Binder design against a BspA family leucine-rich repeat surface protein from Corethron hystrix

Target sequence: MLDTSCFKTDELKTARDEWFDDQEDAEDEYGPIGEWKFCDGTSFSKLFEERDRFNEDISGWDVGGVTSMSDMFDKADLFNQDLSGWNVKNVLNMHRMFSDASFNQNLSEWDVS

Starting minibinder: QKGKPVDVDKVKKAIKKHFGKEKQQFIMSKIMLEQAEKKGLTEEEFLKRFEQALDKFIDDEEEKKSFFEFIKDVLK

In silico complex, binder last:
Amino acid sequence: MLDTSCFKTDELKTARDEWFDDQEDAEDEYGPIGEWKFCDGTSFSKLFEERDRFNEDISGWDVGGVTSMSDMFDKADLFNQDLSGWNVKNVLNMHRMFSDASFNQNLSEWDVS
Amino acid sequence: QKGKPVDVDKVKKAIKKHFGKEKQQFIMSKIMLEQAEKKGLTEEEFLKRFEQALDKFIDDEEEKKSFFEFIKDVLK
């Protein structure tokens, strides 16, 4: 089960689009979305923007190398998974990350200073 | 720690009253206030962290200044 590959920004966006197009095929190719891995420097900008039904468990993602989460859940009406375990210390941009979303989880462990 | 501890409850009430429907300000405030309470931050420490975090959550310069001044006014 060990996957040593990581997504870079463009590969991630391609996998995201394929996941929304055909979840079963995407999971056959990339593995379950909750187990995806990300290269240092990867951007989550707009990753799930306007995905109003997206609510998959991505709490286990290692986001320590992610640099942007701008608009990641903008207009993601249903998304409400527990992200408190995410290490966001290196994220530089969270502009509009939860804009027009119903997200309501405790993020007190996040270091945003 | 030196200085007056930040009155987390006072700031929570003010944010809920004036920014409860502005998602980014509300979420940023929840994070900052819960950390301040957990760590026992002074007002000075809280305001410094709050100011440093504004750029991560809000891109509009006037919105940032207005929000930070609001927080400072609540703590006066």

All structures and binding effects described here are computed predictions, not measurements.

1. The first step is I15V/M32I/Q52K/D55E. In the binder, Ile15 has no steady target contact, Met32 and Gln52 only graze the target's Val112 and Ser113 respectively, and the backbone of Asp55 hydrogen-bonds to target His95. The modelled interface improves, and this becomes the parent sequence. Lys52 now rests against Ser113 and Glu55 keeps the backbone bond, while binder Ala53 loses its contact with Val112. The long lysine side chain may help, but its share cannot be separated from the other changes.

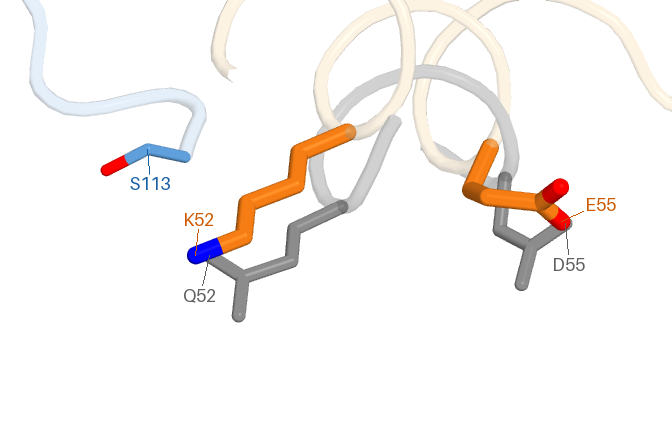
Q52K and D55E with target Ser113, with old side chains in gray, new ones in orange and target residues in blue. Throughout, dashed lines are the polar contacts of just the one model drawn; only those that persist from model to model count as bonds in the text.

2. K56L/F57T alters the end of the binder's third helix. Lys56 hydrogen-bonds to the backbone of target Val91, pairs its own backbone with Met94 and His95, and lies against Val112. Phe57 packs against Met94 and Val112. The predicted effect is negative, so the parent stays. No reliable binding arrangement emerges. Leucine cannot donate a side-chain hydrogen bond and threonine covers much less nonpolar surface than phenylalanine, so either loss could be responsible.

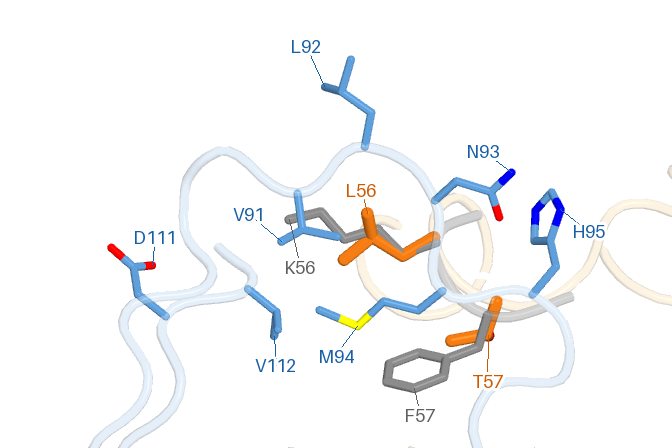
K56L and F57T near target Val91, Met94, His95 and Val112.

3. I31E replaces a residue in the binder's second helix that packs against target Leu107. The change is computed to be strongly unfavorable and is dropped. The model can no longer place the binder with confidence. The likely reason is that a carboxylate pressed against a hydrophobic patch gives up its water without gaining a partner.

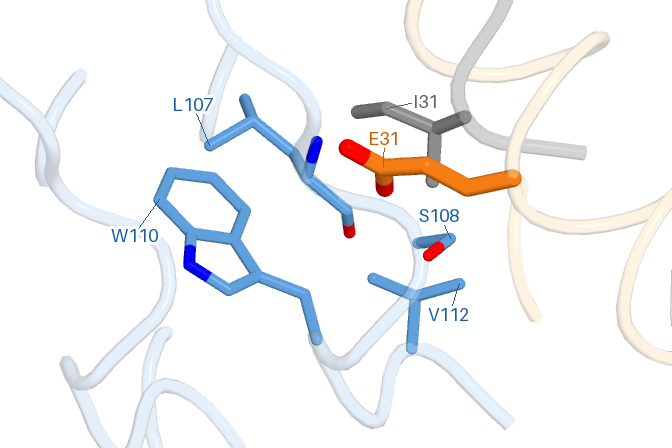
I31E near target Leu107, Ser108, Trp110 and Val112.

4. In E22K/K38R, the binder's loop residue Glu22 starts out brushing target Phe98 and Asp100 through Ser102, while Lys38 in the second helix forms a salt bridge with target Glu109. The predicted effect is neutral, and the parent is retained. Lys22 makes backbone hydrogen bonds with Asp100 and Ala101 and leans on Ala101. Arg38 trades the salt bridge for a bond to the Ser108 backbone. A gain at one site may offset a loss at the other.

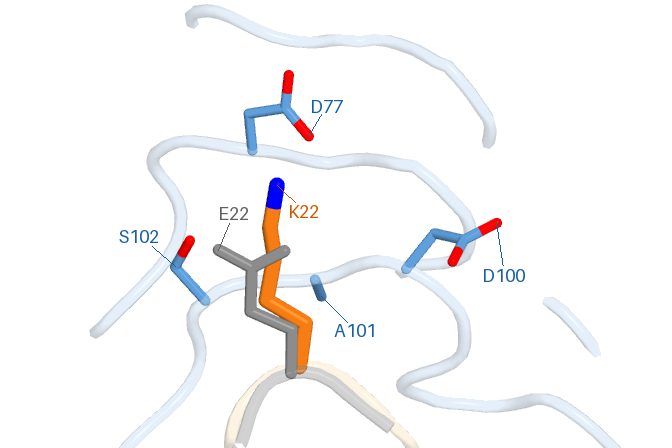
E22K with target Asp77, Asp100, Ala101 and Ser102.

5. K23H changes a lysine in the binder's second helix that forms a salt bridge with target Asp100. The modelled interface is about as good as before, and the change is not adopted. His23 has no lasting target contact, which suggests the bridge contributes little. That is common for ion pairs competing with water.

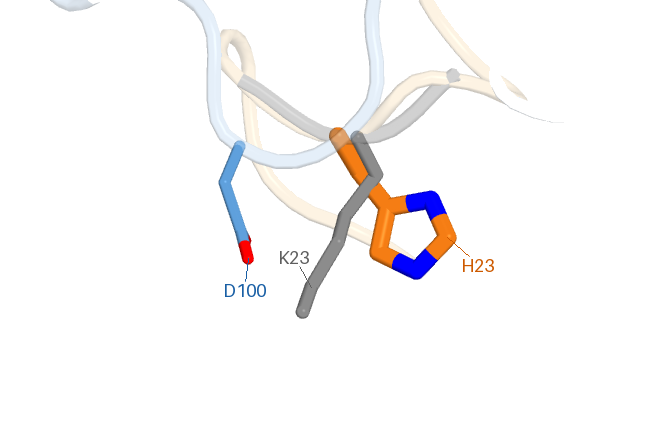
K23H with target Asp100.

6. Next comes I27S/D59N. Binder Ile27, in the second helix, packs against target Phe98, and the loop residue Asp59 lies against target His95 while forming a salt bridge with Arg96. The modelled interface deteriorates, so both changes are discarded. Ser27 hardly reaches Phe98, Asn59 keeps only the His95 contact, and binder Gln24 loses a hydrogen bond to the Met97 backbone. Poorer coverage of the aromatic ring is a plausible cause, though this step cannot distinguish it from the lost charge.

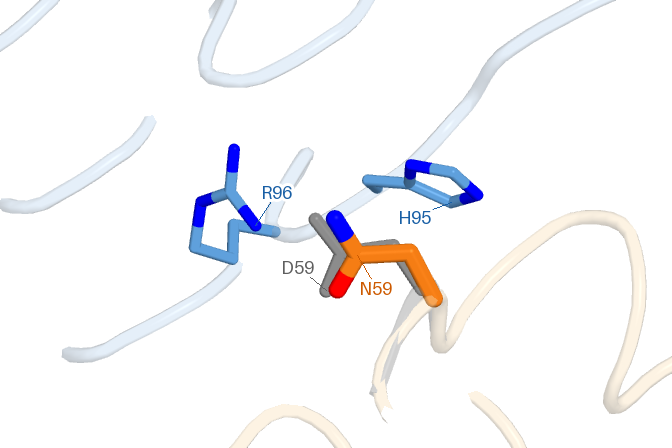
D59N with target His95 and Arg96.

7. E22Y/K23R/Q35I/D59L touches several parts of the binder. Glu22 skims the target loop around Ala101, Lys23 pairs with target Asp100, and Asp59 contacts His95 and Arg96. Gln35, in the second helix, rests on target Ser108 and hydrogen-bonds to the backbones of Ser108 and Trp110. The combination is computed to be unfavorable and is set aside. The binder's placement becomes uncertain. Isoleucine cannot replace the hydrogen bonds of Gln35, which makes that change a suspect, but nothing here isolates it.

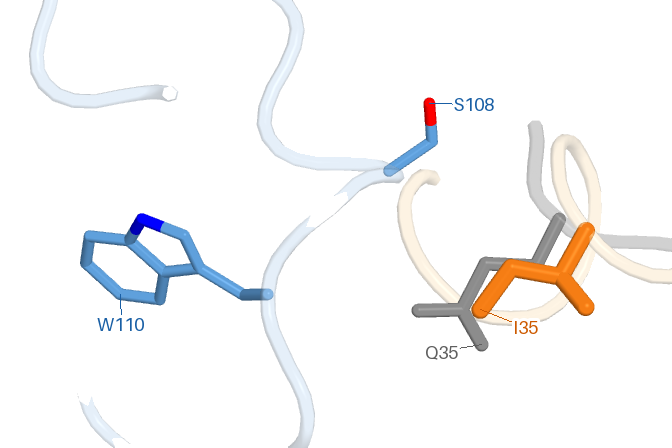
Q35I with target Ser108 and Trp110.

8. E22N/K38E changes binder Glu22, with its glancing contacts near target Asp100, and Lys38, the partner of target Glu109. The predicted effect is positive, giving a new parent sequence. Asn22 touches the same loop just as lightly, while Glu38 hydrogen-bonds to Ser108 and sits near the like-charged Glu109. These contacts do not readily explain the gain. Removing a negative charge near Asp100 might help, although step 4 also did so with no net benefit.

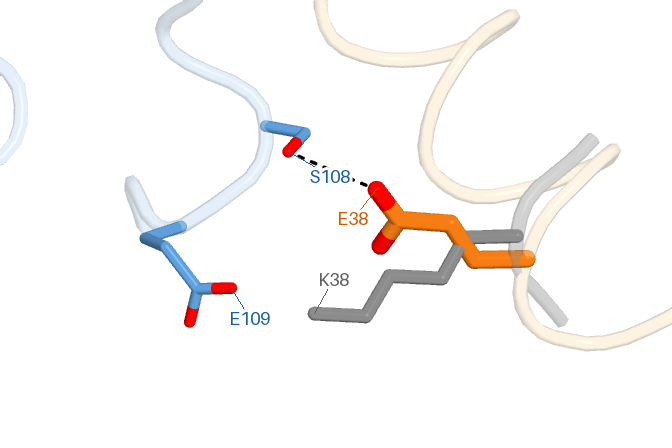
K38E with target Ser108 and Glu109.

9. N22S/E55D shortens binder Asn22, which lightly touches the target's Asp100 loop, and Glu55, whose backbone bonds to target His95. The pair is computed to be neutral, and the parent stands. Ser22 has no steady contact, and Asp55 preserves the backbone bond. A bond made by the main chain would be expected to tolerate such a conservative swap.

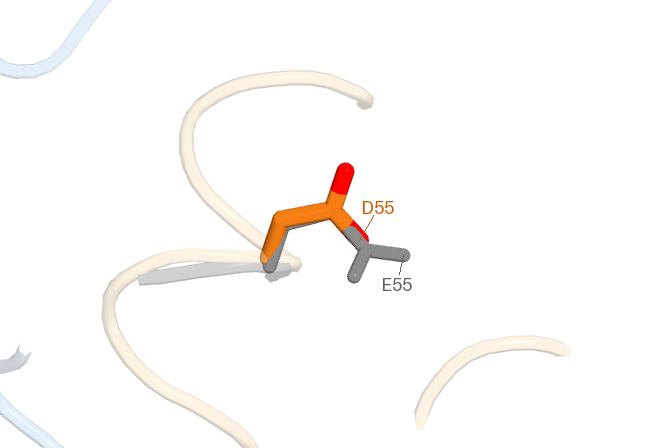
E55D, with no target residue close enough to be drawn.

10. Q24S/Q35R replaces two glutamines of the binder's second helix. Gln24 lies against target Arg96 and hydrogen-bonds to the backbones of Arg96 and Met97. Gln35 rests on Ser108 and bonds to the backbones of Ser108 and Trp110. The modelled interface deteriorates, and neither change is kept. Ser24 retains only the packing, and Arg35 only the bond to Ser108. Glutamine's amide can both donate and accept hydrogen bonds, so it probably suits exposed backbone better than the short serine or the donor-only arginine.

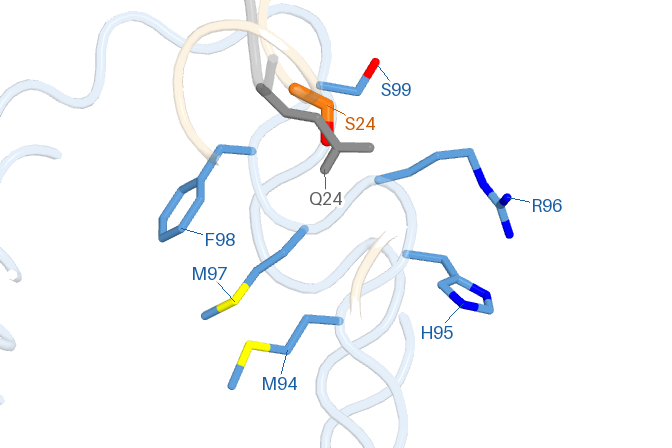
Q24S with target residues Met94 through Ser99.

11. In Q24Y/I27S/K52Q/D59N, the outgoing binder residues are Gln24 (bonded to the target backbone at Arg96 and Met97), Ile27 (against Phe98 and Phe103), Lys52 (against Ser113) and Asp59 (on His95 and paired with Arg96). The predicted effect is negative, leaving the parent in place. Tyr24 merely grazes Ser99 and Ser27 grazes Phe98. Gln52 keeps its packing, as does Asn59, which loses the salt bridge. Binder Glu55 and Lys56 also lose their backbone bonds to His95. New contacts from binder Asn22, Ile31 and Glu34 to target Asp100, Trp110 and Leu107, respectively, suggest a shifted fit that does not make up for the losses.

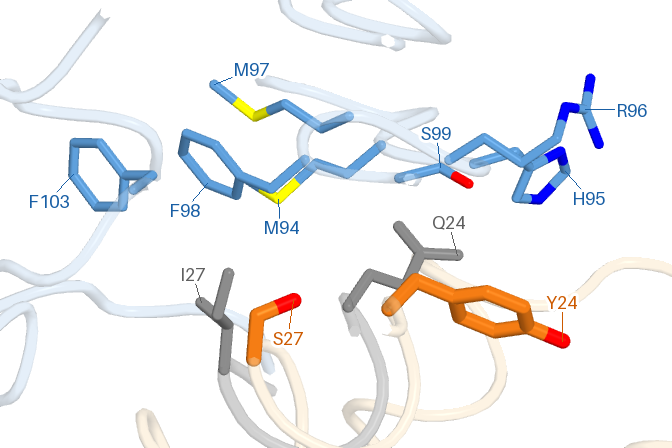
Q24Y and I27S with target Met94 through Ser99 and Phe103.

12. D9E/F46M changes residues in the binder's first and third helices, neither in steady contact with the target. The pair is computed to be favorable and joins the parent sequence. Glu9 and Met46 also stay off the interface, but binder Lys23 now packs against target Ala101. A small adjustment of the binder's fold could be behind this, though the contacts do not establish a cause.

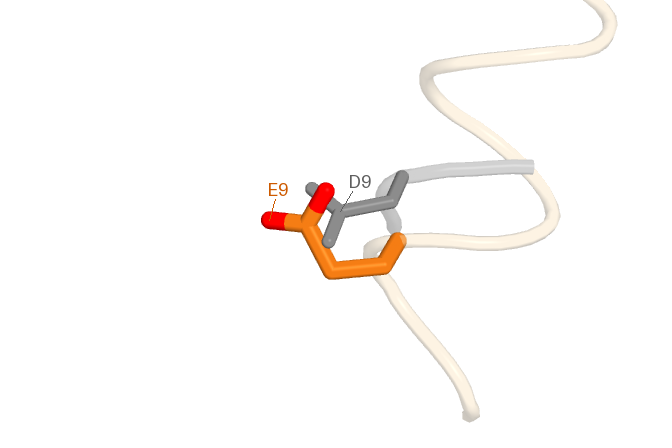
D9E, with no target residue near enough to show.

13. E38K restores the starting lysine in place of binder Glu38, which hydrogen-bonds to target Ser108. The modelled interface improves, and the change is carried forward. Lys38 again forms a salt bridge with Glu109, so the likely benefit is an opposite charge beside that acid. This hints that the gain in step 8 came from Asn22, although the surrounding sequence has since changed.

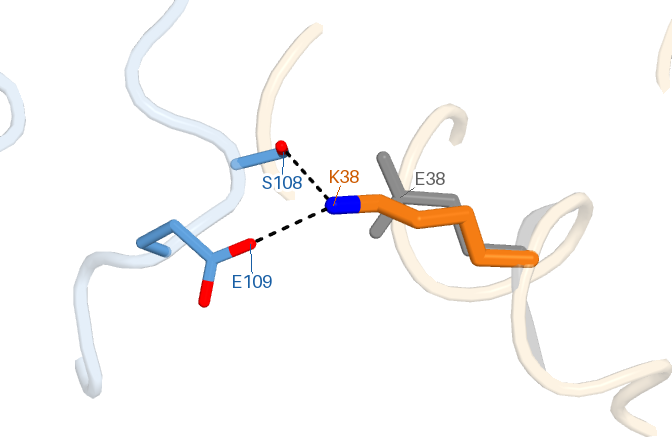
E38K with target Ser108 and Glu109.

14. D59N now appears alone, altering the binder aspartate that lies against target His95 and pairs with Arg96. The predicted effect is neutral, and the parent keeps Asp59. Asn59 maintains the packing without the salt bridge. That bridge therefore seems dispensable, which points to I27S as the likelier problem in step 6 and a possible contributor in step 11.

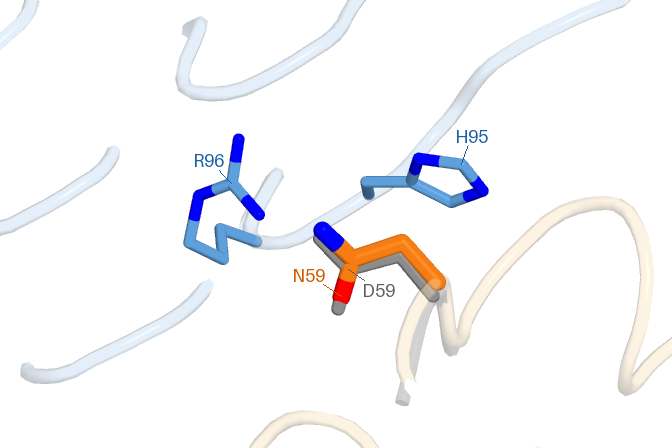
D59N beside target His95 and Arg96.

15. F26Y/E61P involves binder Phe26 in the second helix and Glu61 in the fourth, neither with a steady target contact. The combination is computed to be unfavorable and is not retained. The new residues make no steady contact either, yet binder Lys23 loses its packing on target Ala101 and Ser102 and its hydrogen bond to the Phe103 backbone. The added hydroxyl or the rigid proline may disturb how the helices sit.

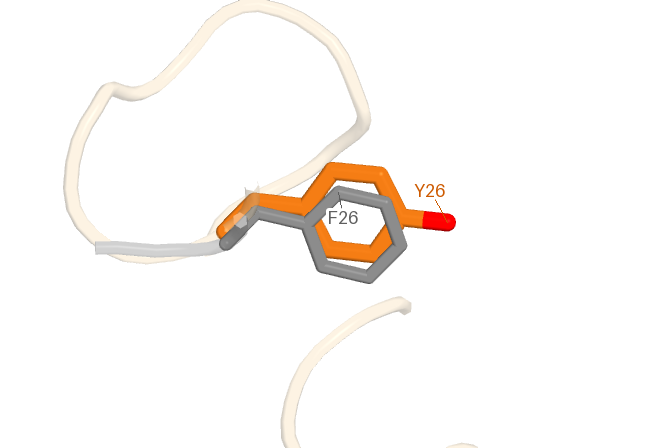
F26Y, with no target residue within drawing range.

16. K64R/F67M changes two residues of the binder's fourth helix that make no regular contact with the target. The predicted effect is positive, and both enter the parent sequence. Arg64 and Met67 remain off the interface, so the contacts offer no explanation. An effect on the binder's own packing is possible.

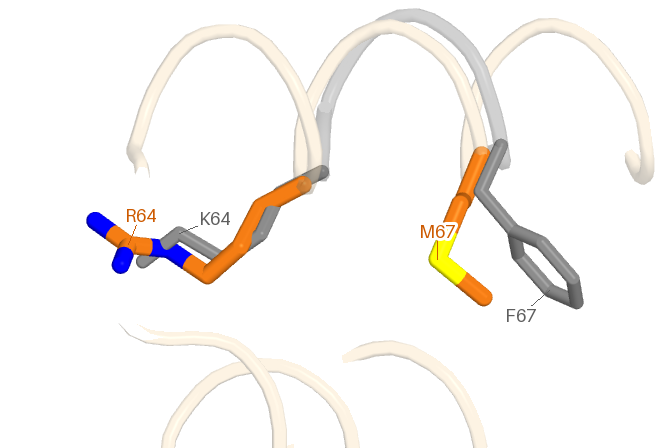
K64R and F67M, with no target residue close enough to appear.

17. K2L/E62K alters binder Lys2, in the N-terminal loop, and Glu62, in the fourth helix, both without steady target contacts. The modelled interface is essentially unchanged, and the parent stays. Leu2 and Lys62 do not engage the target either, consistent with the lack of effect.

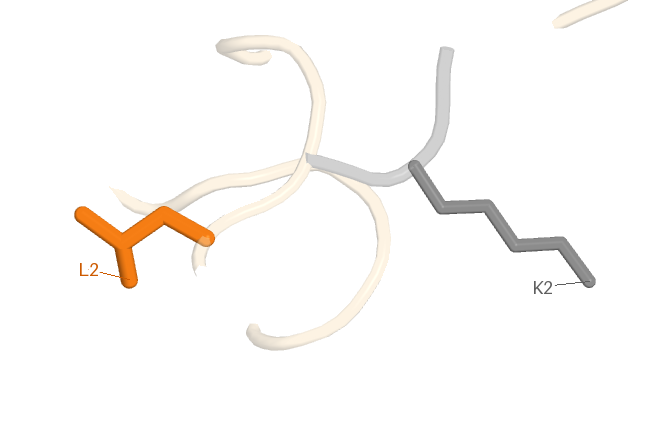
K2L with the old binder laid onto the new pose and no target residue close enough to be drawn.

The best design is the parent from step 16, which carries D9E/I15V/E22N/M32I/F46M/Q52K/D55E/K64R/F67M. Its interface is modelled with confidence and predicted to be far better than the starting one.

Final sequence: QKGKPVDVEKVKKAVKKHFGKNKQQFIMSKIILEQAEKKGLTEEEMLKRFEKALEKFIDDEEERKSMFEFIKDVLK

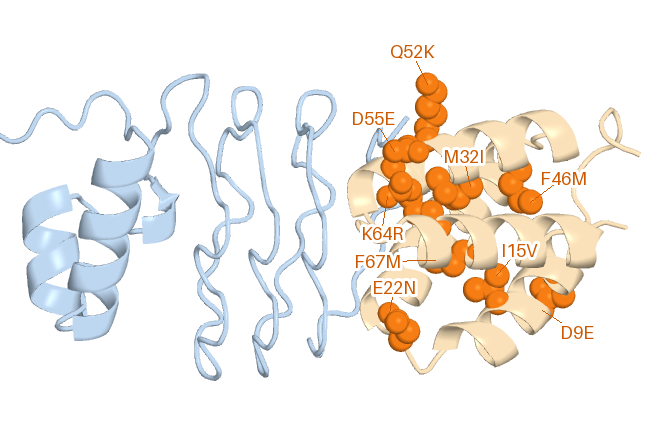
The final complex, with the target in pale blue, the binder in pale orange and side chains that differ from the start as orange spheres.

The predictions favor a binder that covers the hydrophobic residues of the target's C-terminal loops and hydrogen-bonds to the exposed backbone between them. The nonpolar contacts come from binder Ile31 on target Leu107, Ile27 on Phe98 and Phe103, and Phe57 on Met94 and Val112. The evidence is most direct for Ile31, since the other two were only changed in combination.

For the target's backbone, the predictions favor long polar side chains on the binder: Gln24 along Met94 to Phe98, Gln35 at Ser108 and Trp110, and Lys56 at Val91. These too were only changed in groups. Binder positions 55 and 56 add main-chain bonds around target Met94 and His95. Among the charge pairs, binder Lys38 with target Glu109 is worth keeping, whereas the bridges to target Asp100 and Arg96 appear optional.

The things to avoid are an acid at binder position 31, small polar residues at 27 or 57, and replacements that give up the hydrogen bonds at 24, 35 or 56. Positions away from the interface also deserve attention, because changes there move the predictions in both directions.